# Substitutions in an antibody Fv against a Mesorhizobium lipocalin-like protein

The target, a lipocalin-like domain-containing protein from Mesorhizobium: MPPGEDVPAKYVAFSGIWGGQLDGMYDGKLAVLTITRGGNVTATYAWGDVADNKPGVADGEGKIFGNTLKLRRLPNGADVSAVIQADGTLAVTYGLADRTYTGTFTKQ

The starting Fv: VH: QVQLVQSGAEVKKPGASVKVSCKASGYTFEIHILHWVRQAPGQGLEWMGYILSLLDVIKYNEKFKGKATMTSDTSASTAYMELSSLRSDDTAVYYCARLHSSRVKRDYWGQGTTVTVSS VL: DIVMTQSPSTLSASVGDRVTITCKASQSINKYLAWYQQKPGKAPKLLISDATKLQSGVPSRFSGSGSGTEFTLTISSLQPDDFATYFCQQRYSDARTFGQGTKLEIK

Computed backbone of the complex, before any changes:
């Protein structure tokens, strides 16, 4: 989904569909759907098995702070954040309960 | 205007299969989760699963694994649900719906497709 | 799996009555509960989302309350148009589990 016309280039870098594996084994996908000039984001996050958690999907809202996109806590209690990296990948952190999972997502 | 239009009513014999379609208009089909819900005569609403075509995610209620198969055709903005090995207790109205969430503030439901399985 | 249990299953009431329908979740679902109204032959209509938020066009006599595991739908002064079946639904998980329904009938 293309961002709005007055969106700063650094925010536009988050736009699109991203995929990767958390801790090298748990599939994740992040779709960044809309981005406003103020860095407000709508997104959808889909996860595969994460420890004992079954695969699922949630719509989310979030905000960009510097080079970090942080989603509001999802209904299932998960915290998702993503840092845009110089090579164009996202460093994604997924927190659920007292566990944290990380991975590098690439644009699809 | 967001609209979900489903295929027409079906009468089937036990052992047959049926494929219900749900054509979406007025929004970008692939970016929204589409749910399937059934309602047997005189009964409540029963969630069957969802499809999100943008991310190639499909989830089934365990009760319907092996019975239902959900697919989509993004170029036609259409979702499908196929029910196999039909039995009389598969008789129900089947709805597709784009349900509210933190991103989507209201519901949109198809009109329902009545599937009747009788000998 | 999250189980949603409604009570009562059937409720008889008269125009002007205050009625209350209860929905109980088998685990905490925070505020992530919706109420639906369904009339025969029609798709369900969303009345309330996030336990308390009235949908546009829904009369103010409808209200929702609760969080966690117990939730209530209240109709403050029943009107003829309100005789229908009511369902709660959770969206705490990505599954959309419904309660079994409450049929509100004219006395």
């Amino acid at each position: 989904m293309p961002p709005g016309e007055d969106v700063p280039a650094k925010y536009v870098a988050f736009s699109g569909i991203w995929g990767g594996q958390l801790d090298g084994m748990y599939d994740g996908k992040l779709a960044v759907l809309t981005i406003t000039r103020g860095g407000n984001v709508t997104a959808t996050y889909a996860w595969g098995d994460v420890a004992d958690n079954k695969p699922g999907v949630a719509d989310g809202e979030g905000k960009i702070f510097g080079n970090t996109l942080k989603l509001r806590r999802l209904p299932n209690g998960a915290d998702v954040s993503a840092v845009i990296q110089a090579d164009g990948t996202l460093a994604v952190t997924y927190g659920l309960a007292d566990r944290t999972y990380t991975g590098t997502f690439t644009k699809q | 205007q967001v609209q979900l239009v489903q295929s027409g009513a079906e009468v089937k014999k036990p052992g047959a299969s049926v494929k219900v379609s749900c054509k979406a208009s007025g929004y970008t089909f692939e970016i929204h989760i589409l749910h399937w819900v059934r309602q047997a005569p005189g009964q409540g609403l029963e969630w069957m699963g969802y499809i999100l075509s943008l991310l190639d995610v499909i989830k089934y209620n365990e009760k319907f694994k092996g019975k239902a198969t959900m697919t989509s055709d993004t170029s036609a903005s259409t979702a499908y649900m196929e029910l196999s090995s039909l039995r009389s207790d598969d008789t129900a109205v089947y709805y597709c719906a784009r349900l509210h969430s933190s991103r989507v503030k209201r519901d949109y439901w198809g009109q329902g497709t009545t599937v009747t399985v009788s000998s | 799996d999250i189980v949603m249990t409604q009570s009562p299953s059937t409720l008889s009431a008269s125009v002007g009555d205050r009625v209350t329908i209860t929905c109980k979740a088998s685990q905490s679902i925070n505020k992530y509960l919706a109420w639906y109204q369904q009339k025969p032959g029609k798709a369900p209509k969303l009345l309330i989302s996030d336990a308390t938020k009235l949908q546009s066009g829904v009369p103010s006599r409808f209200s929702g309350s609760g969080s966690g595991t117990e939730f209530t739908l209240t109709i403050s002064s029943l009107q003829p148009d309100d005789f229908a079946t009511y369902f709660c639904q959770q969206r705490y998980s990505d599954a959309r589990t419904f309660g079994q329904g409450t049929k509100l009938e004219i006395k």

The site spans several target strands, where nonpolar Ile17, Ala31, Leu33 and Val57 accompany acidic Asp59 and Glu61, and extends to loops bearing Pro55, Pro75 and Asn76. The heavy chain covers most of the strand surface, while the light chain meets Val57, Pro75 and Asn76.

Binder residues are labelled heavy or light, and numbering is sequential along each chain rather than by antibody convention. All structures and binding effects are computed; none of these variants has been made or assayed.

## Round 1: heavy Ile31Arg

The bottom line on heavy Ile31Arg is essentially unchanged predicted binding. In CDR-H1, isoleucine rests against target Leu33. Arginine keeps that contact, hydrogen-bonds to the Leu33 backbone and reaches target Met1, yet these additions bring no clear benefit. The starting design remains the parent.

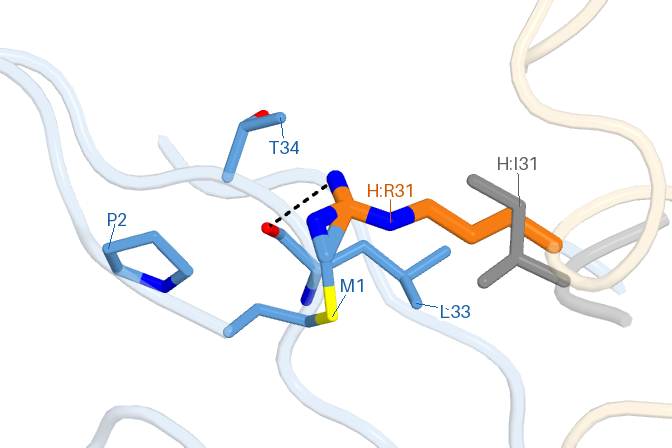
Heavy Ile31Arg, with the old side chain in gray, the new in orange, and target residues including Met1 and Leu33 in blue. Each close-up shows one of several predicted models, with close polar atoms joined by dashes; the description keeps to bonds found in a majority of the models.

## Round 2: heavy Leu54His

The predicted affinity with heavy Leu54His trails that of the parent. The CDR-H2 leucine lies against target Ile17, whereas the histidine variant cannot be placed reliably. A polar ring probably suits this nonpolar spot less well, and leucine stays.

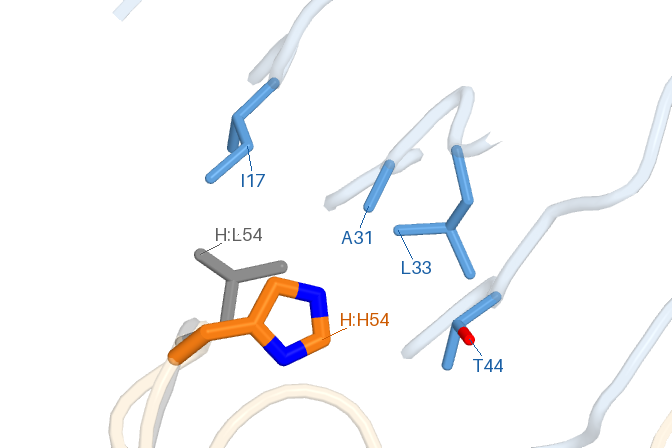
Heavy Leu54His beside target Ile17, Ala31, Leu33 and Thr44.

## Round 3: light Tyr92Arg

The outcome of light Tyr92Arg is an improvement in modelled engagement. Tyrosine in CDR-L3 leans on target Pro75 and Asn76. Arginine preserves this packing, hydrogen-bonds to the Pro75 backbone, and pairs its own backbone with that of Asn76. The added polar anchoring plausibly explains the gain, and this variant becomes the parent.

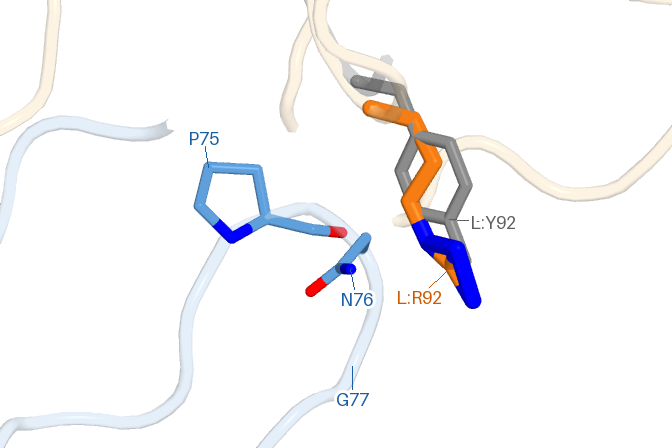
Light Tyr92Arg with target Pro75, Asn76 and Gly77.

## Round 4: light Asp94Gln

The predicted consequence of light Asp94Gln is greatly weakened binding. This CDR-L3 aspartate hydrogen-bonds to the backbone of target Val57; with glutamine, no dependable bound arrangement emerges. A short carboxylate may fit that backbone in a way a longer, neutral amide cannot. Aspartate is retained.

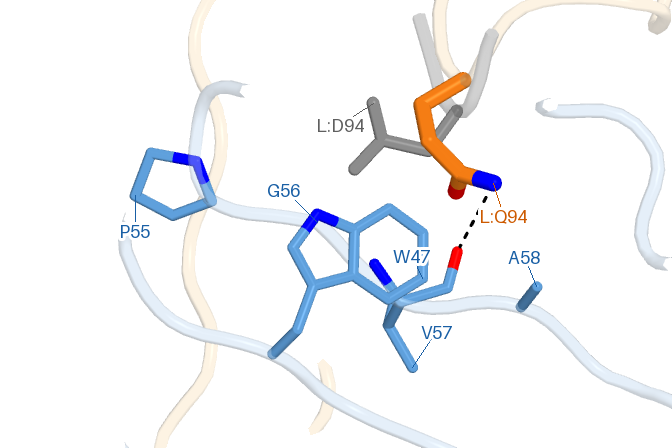
Light Asp94Gln near target Trp47, Gly56 and Val57.

## Round 5: heavy Ile31Arg

On the parent carrying light Arg92, the verdict on heavy Ile31Arg is greatly improved predicted binding. Arginine trades isoleucine's packing on target Leu33 for a hydrogen bond to its backbone and contact with target Met1. These interactions also appear in round 1, so they do not explain the different result, although the light-chain background may matter. The new parent carries both arginines.

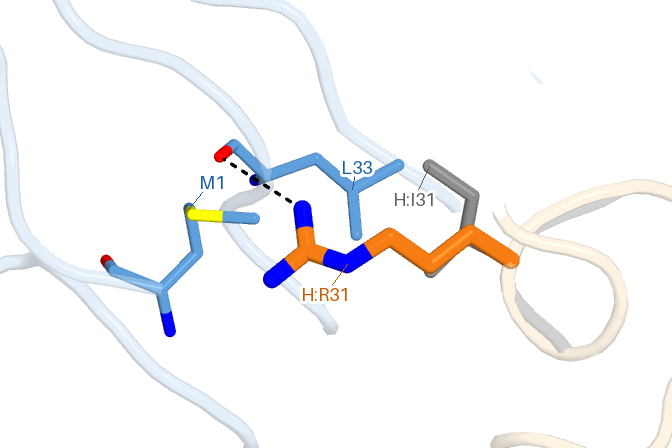
Heavy Ile31Arg with target Met1 and Leu33.

## Round 6: heavy Lys59Arg

The computed affinity with heavy Lys59Arg roughly equals the parent's. The CDR-H2 lysine donates a hydrogen bond to the backbone of target Pro55, a residue that arginine only grazes. A close approach of like charges, heavy Lys65 and target Lys54, also disappears, perhaps offsetting the lost bond. The parent is unchanged.

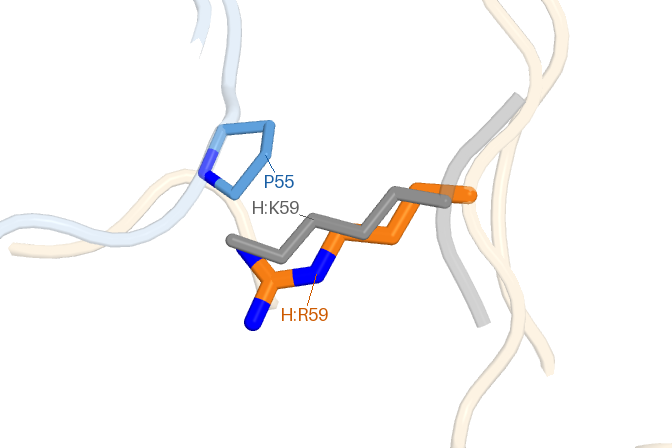
Heavy Lys59Arg beside target Pro55.

## Round 7: light Asp94Tyr

Light Asp94Tyr results in a large loss of modelled engagement. The parent's hydrogen bond to the target Val57 backbone gives way to an uncertain placement. As with glutamine, the replacement is larger and uncharged, suggesting that compactness, negative charge or both matter here. Aspartate stays.

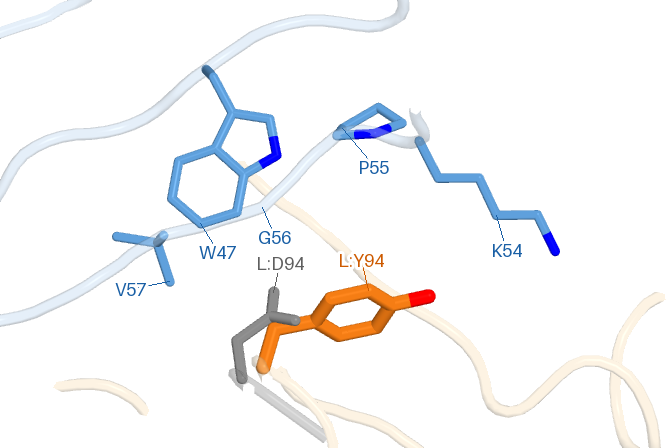
Light Asp94Tyr laid onto the parent's pose, near target Trp47, Lys54 and Val57.

## Round 8: heavy Ser101Phe

The expected consequence of heavy Ser101Phe is much weaker binding. Serine in CDR-H3 sits against target Asp59 and hydrogen-bonds to it. Phenylalanine touches Asp59 and target Pro75 but cannot supply that bond, and probably shields the carboxylate from water without compensation. Heavy Arg31 also loses target Met1, and a salt bridge from heavy Glu62 to target Lys54 breaks. Serine is kept.

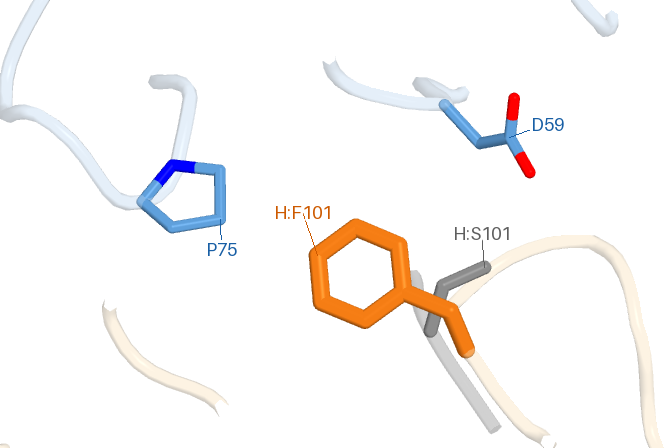
Heavy Ser101Phe with target Asp59 and Pro75.

## Round 9: heavy Ile33Phe

The bottom line on heavy Ile33Phe is far poorer predicted binding. The CDR-H1 isoleucine nestles against target Val57, while the phenylalanine variant finds no trustworthy fit. Both side chains are hydrophobic, so the ring's size or shape is the likely difficulty. The parent stands.

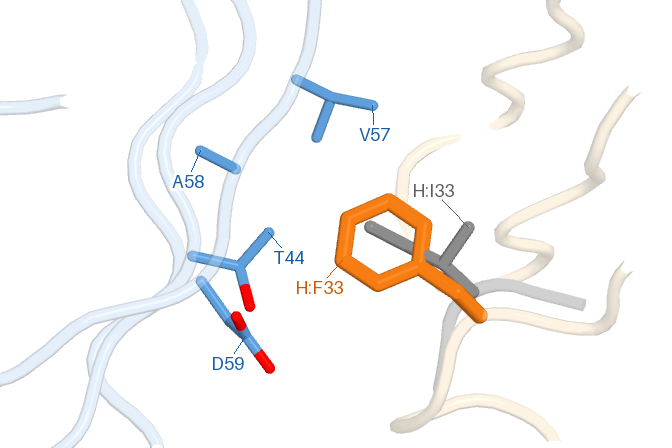
Heavy Ile33Phe near target Thr44, Val57 and Asp59.

## Round 10: light Tyr32Phe

The modelled affinity with light Tyr32Phe falls below the parent's. Either ring at this CDR-L1 position lies against target Pro75, so the local contacts do not explain the hydroxyl's value. Elsewhere, target Lys54 loses both its salt bridge with heavy Glu62 and its proximity to heavy Lys65. Tyrosine is retained.

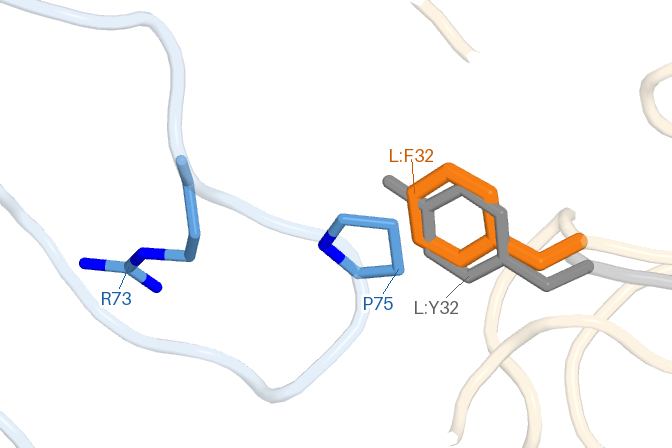
Light Tyr32Phe beside target Arg73 and Pro75.

## Round 11: heavy Leu55Asp

The outcome of heavy Leu55Asp is a severe loss of predicted engagement. This CDR-H2 leucine fits against target Lys29, Ala31 and Ala46, and its backbone hydrogen-bonds to Lys29. The aspartate variant has no well-defined placement. Despite the nearby lysine, a charge on this largely nonpolar patch is probably costly, and leucine stays.

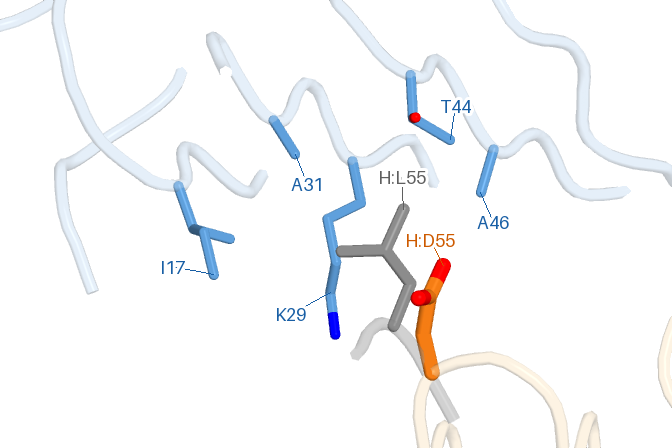
Heavy Leu55Asp among target Ile17, Lys29, Ala31 and Ala46.

## Round 12: heavy Leu55Trp

Heavy Leu55Trp has the computed consequence of sharply weakened binding. Tryptophan keeps leucine's packing partners and adds target Ile17, Leu30 and Thr44, but loses the backbone hydrogen bond to target Lys29. The heavy Glu62 salt bridge also goes, and light Lys31 approaches the like charge of target Arg72. The bulky ring may shift the whole Fv, so that broader contact gives a poorer fit. Leucine is again kept.

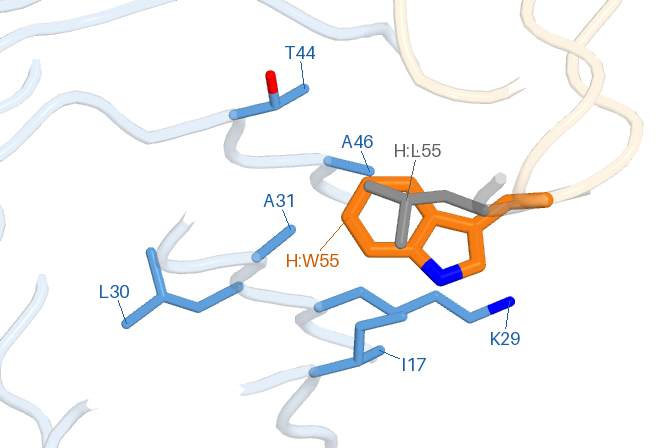
Heavy Leu55Trp with target Ile17, Lys29, Leu30, Ala31, Thr44 and Ala46.

## Round 13: heavy Lys105Arg

On balance, heavy Lys105Arg leaves predicted binding about the same. In this parent the CDR-H3 lysine only brushes target Glu61, and arginine makes no lasting contact. With the charge conserved, there is apparently little to lose. The substitution is not carried forward.

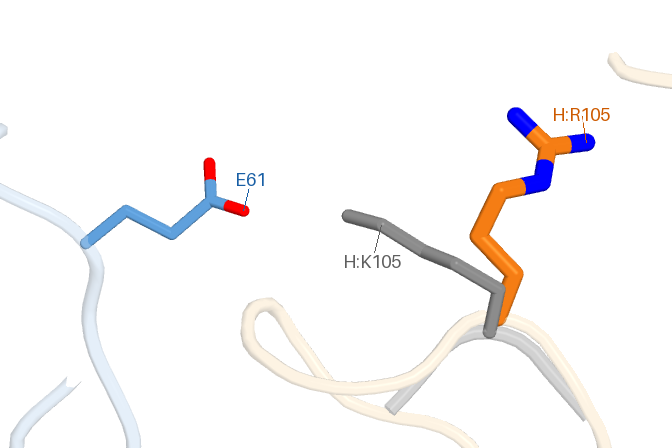
Heavy Lys105Arg near target Glu61.

## Round 14: light Arg92Ser

The expected affinity with light Arg92Ser trails that of the parent. Serine preserves the hydrogen bond to the target Pro75 backbone and the backbone pairing with target Asn76. It lacks arginine's packing on Asn76 and its side-chain bond to that residue's backbone, presumably for want of reach. Arginine remains.

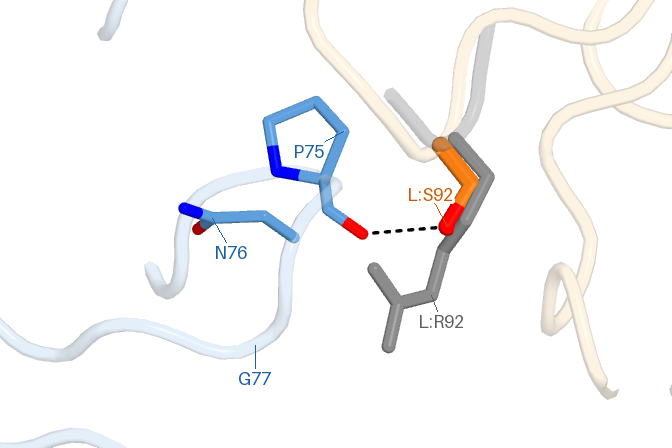
Light Arg92Ser beside target Pro75, Asn76 and Gly77.

## Round 15: light Arg92Asn

For modelled engagement, the outcome of light Arg92Asn is a large loss. Arginine's hold on target Pro75 and Asn76 is replaced by no reliable arrangement. Hydrogen-bonding capacity alone thus seems insufficient, though the contacts leave unexplained why asparagine costs more than the shorter serine. The parent is retained.

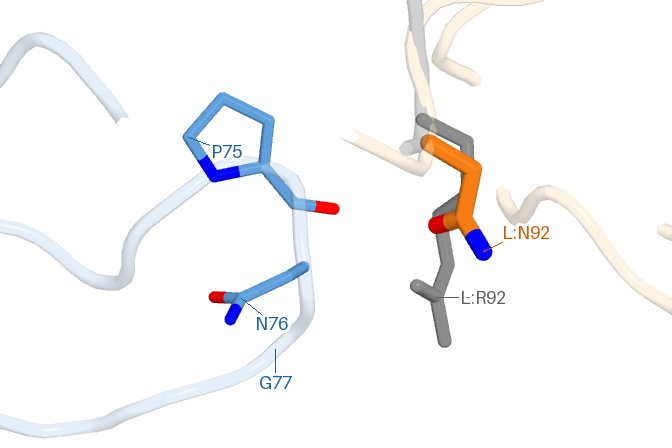
Light Arg92Asn with target Pro75, Asn76 and Gly77.

## Round 16: heavy His100Ala

The predicted consequence of heavy His100Ala is weakened binding. Neither residue maintains contact with the target, and changes elsewhere, such as light Asp94 settling against target Gly56, offer no clear explanation. Histidine may help shape CDR-H3 for its contacting neighbours, and it is kept.

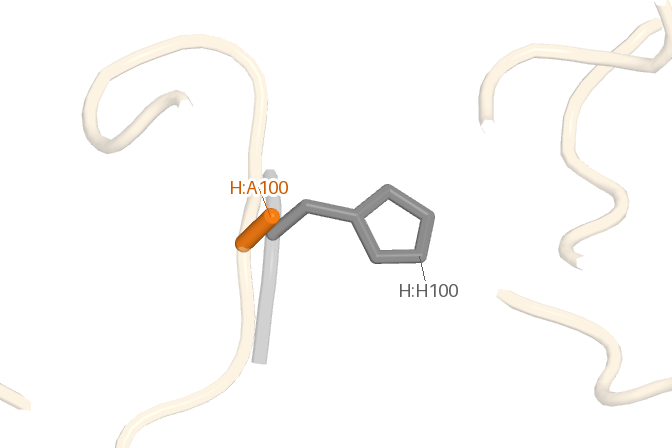
Heavy His100Ala, with no target residue close enough to be drawn.

## Round 17: heavy Leu52Tyr

The bottom line on heavy Leu52Tyr is improved predicted binding. Leucine in CDR-H2 scarcely reaches target Thr44 and Val57; tyrosine presses against both and hydrogen-bonds to Thr44. Heavy Val57 also gains contact with target Gly56. The ring appears to fill spare room while its hydroxyl finds a polar partner, and the substitution is adopted.

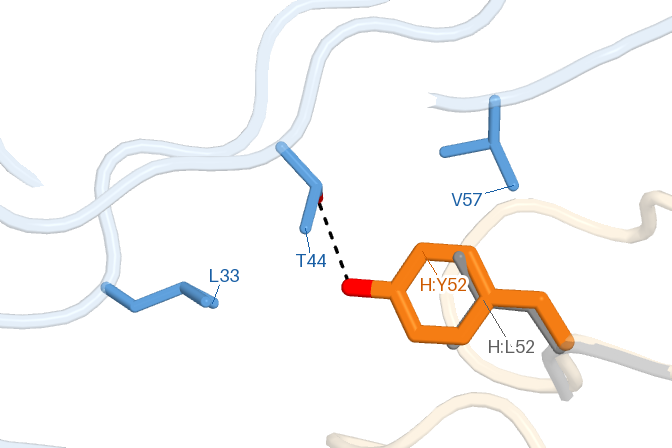
Heavy Leu52Tyr with target Leu33, Thr44 and Val57.

## Heavy Ile31Arg, heavy Leu52Tyr and light Tyr92Arg together

The best design of the series combines these three substitutions. Its interface is modelled with confidence, and its predicted binding is far better than that of the starting Fv.

Its sequence: VH: QVQLVQSGAEVKKPGASVKVSCKASGYTFERHILHWVRQAPGQGLEWMGYIYSLLDVIKYNEKFKGKATMTSDTSASTAYMELSSLRSDDTAVYYCARLHSSRVKRDYWGQGTTVTVSS VL: DIVMTQSPSTLSASVGDRVTITCKASQSINKYLAWYQQKPGKAPKLLISDATKLQSGVPSRFSGSGSGTEFTLTISSLQPDDFATYFCQQRRSDARTFGQGTKLEIK

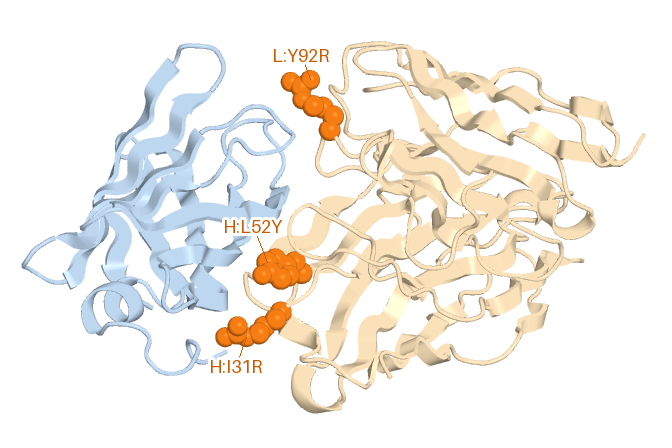
The whole complex, with the target in pale blue, the binder in pale orange, and the side chains that differ from the start as orange spheres.

## What the target asks of a binder

Over the strands, the predictions favor medium-sized aliphatic side chains: heavy Ile33 on target Val57, heavy Leu54 on target Ile17, and heavy Leu55 on the patch around target Ala31. At heavy 52, where leucine falls short, they favor a tyrosine that both packs and bonds to target Thr44.

The favored polar contacts often involve the target's backbone, with heavy Arg31 bonding to Leu33, light Arg92 to Asn76, and light Asp94 to Val57. Target Asp59 is well served by the small hydroxyl of heavy Ser101. Heavy Tyr50 also bonds to the target Val57 backbone and heavy Arg103 forms a salt bridge with target Asp59, though neither is varied here. Light Tyr32 and heavy His100 are worth keeping for less evident reasons, while heavy 59 and 105 accept lysine or arginine.

The predictions disfavor bulky rings at heavy 33, 55 and 101, histidine or aspartate in place of the leucines at heavy 54 and 55 respectively, larger neutral residues at light 94, and short polar ones at light 92. Added size appears to help where there is room for it and a hydrogen-bonding partner within reach.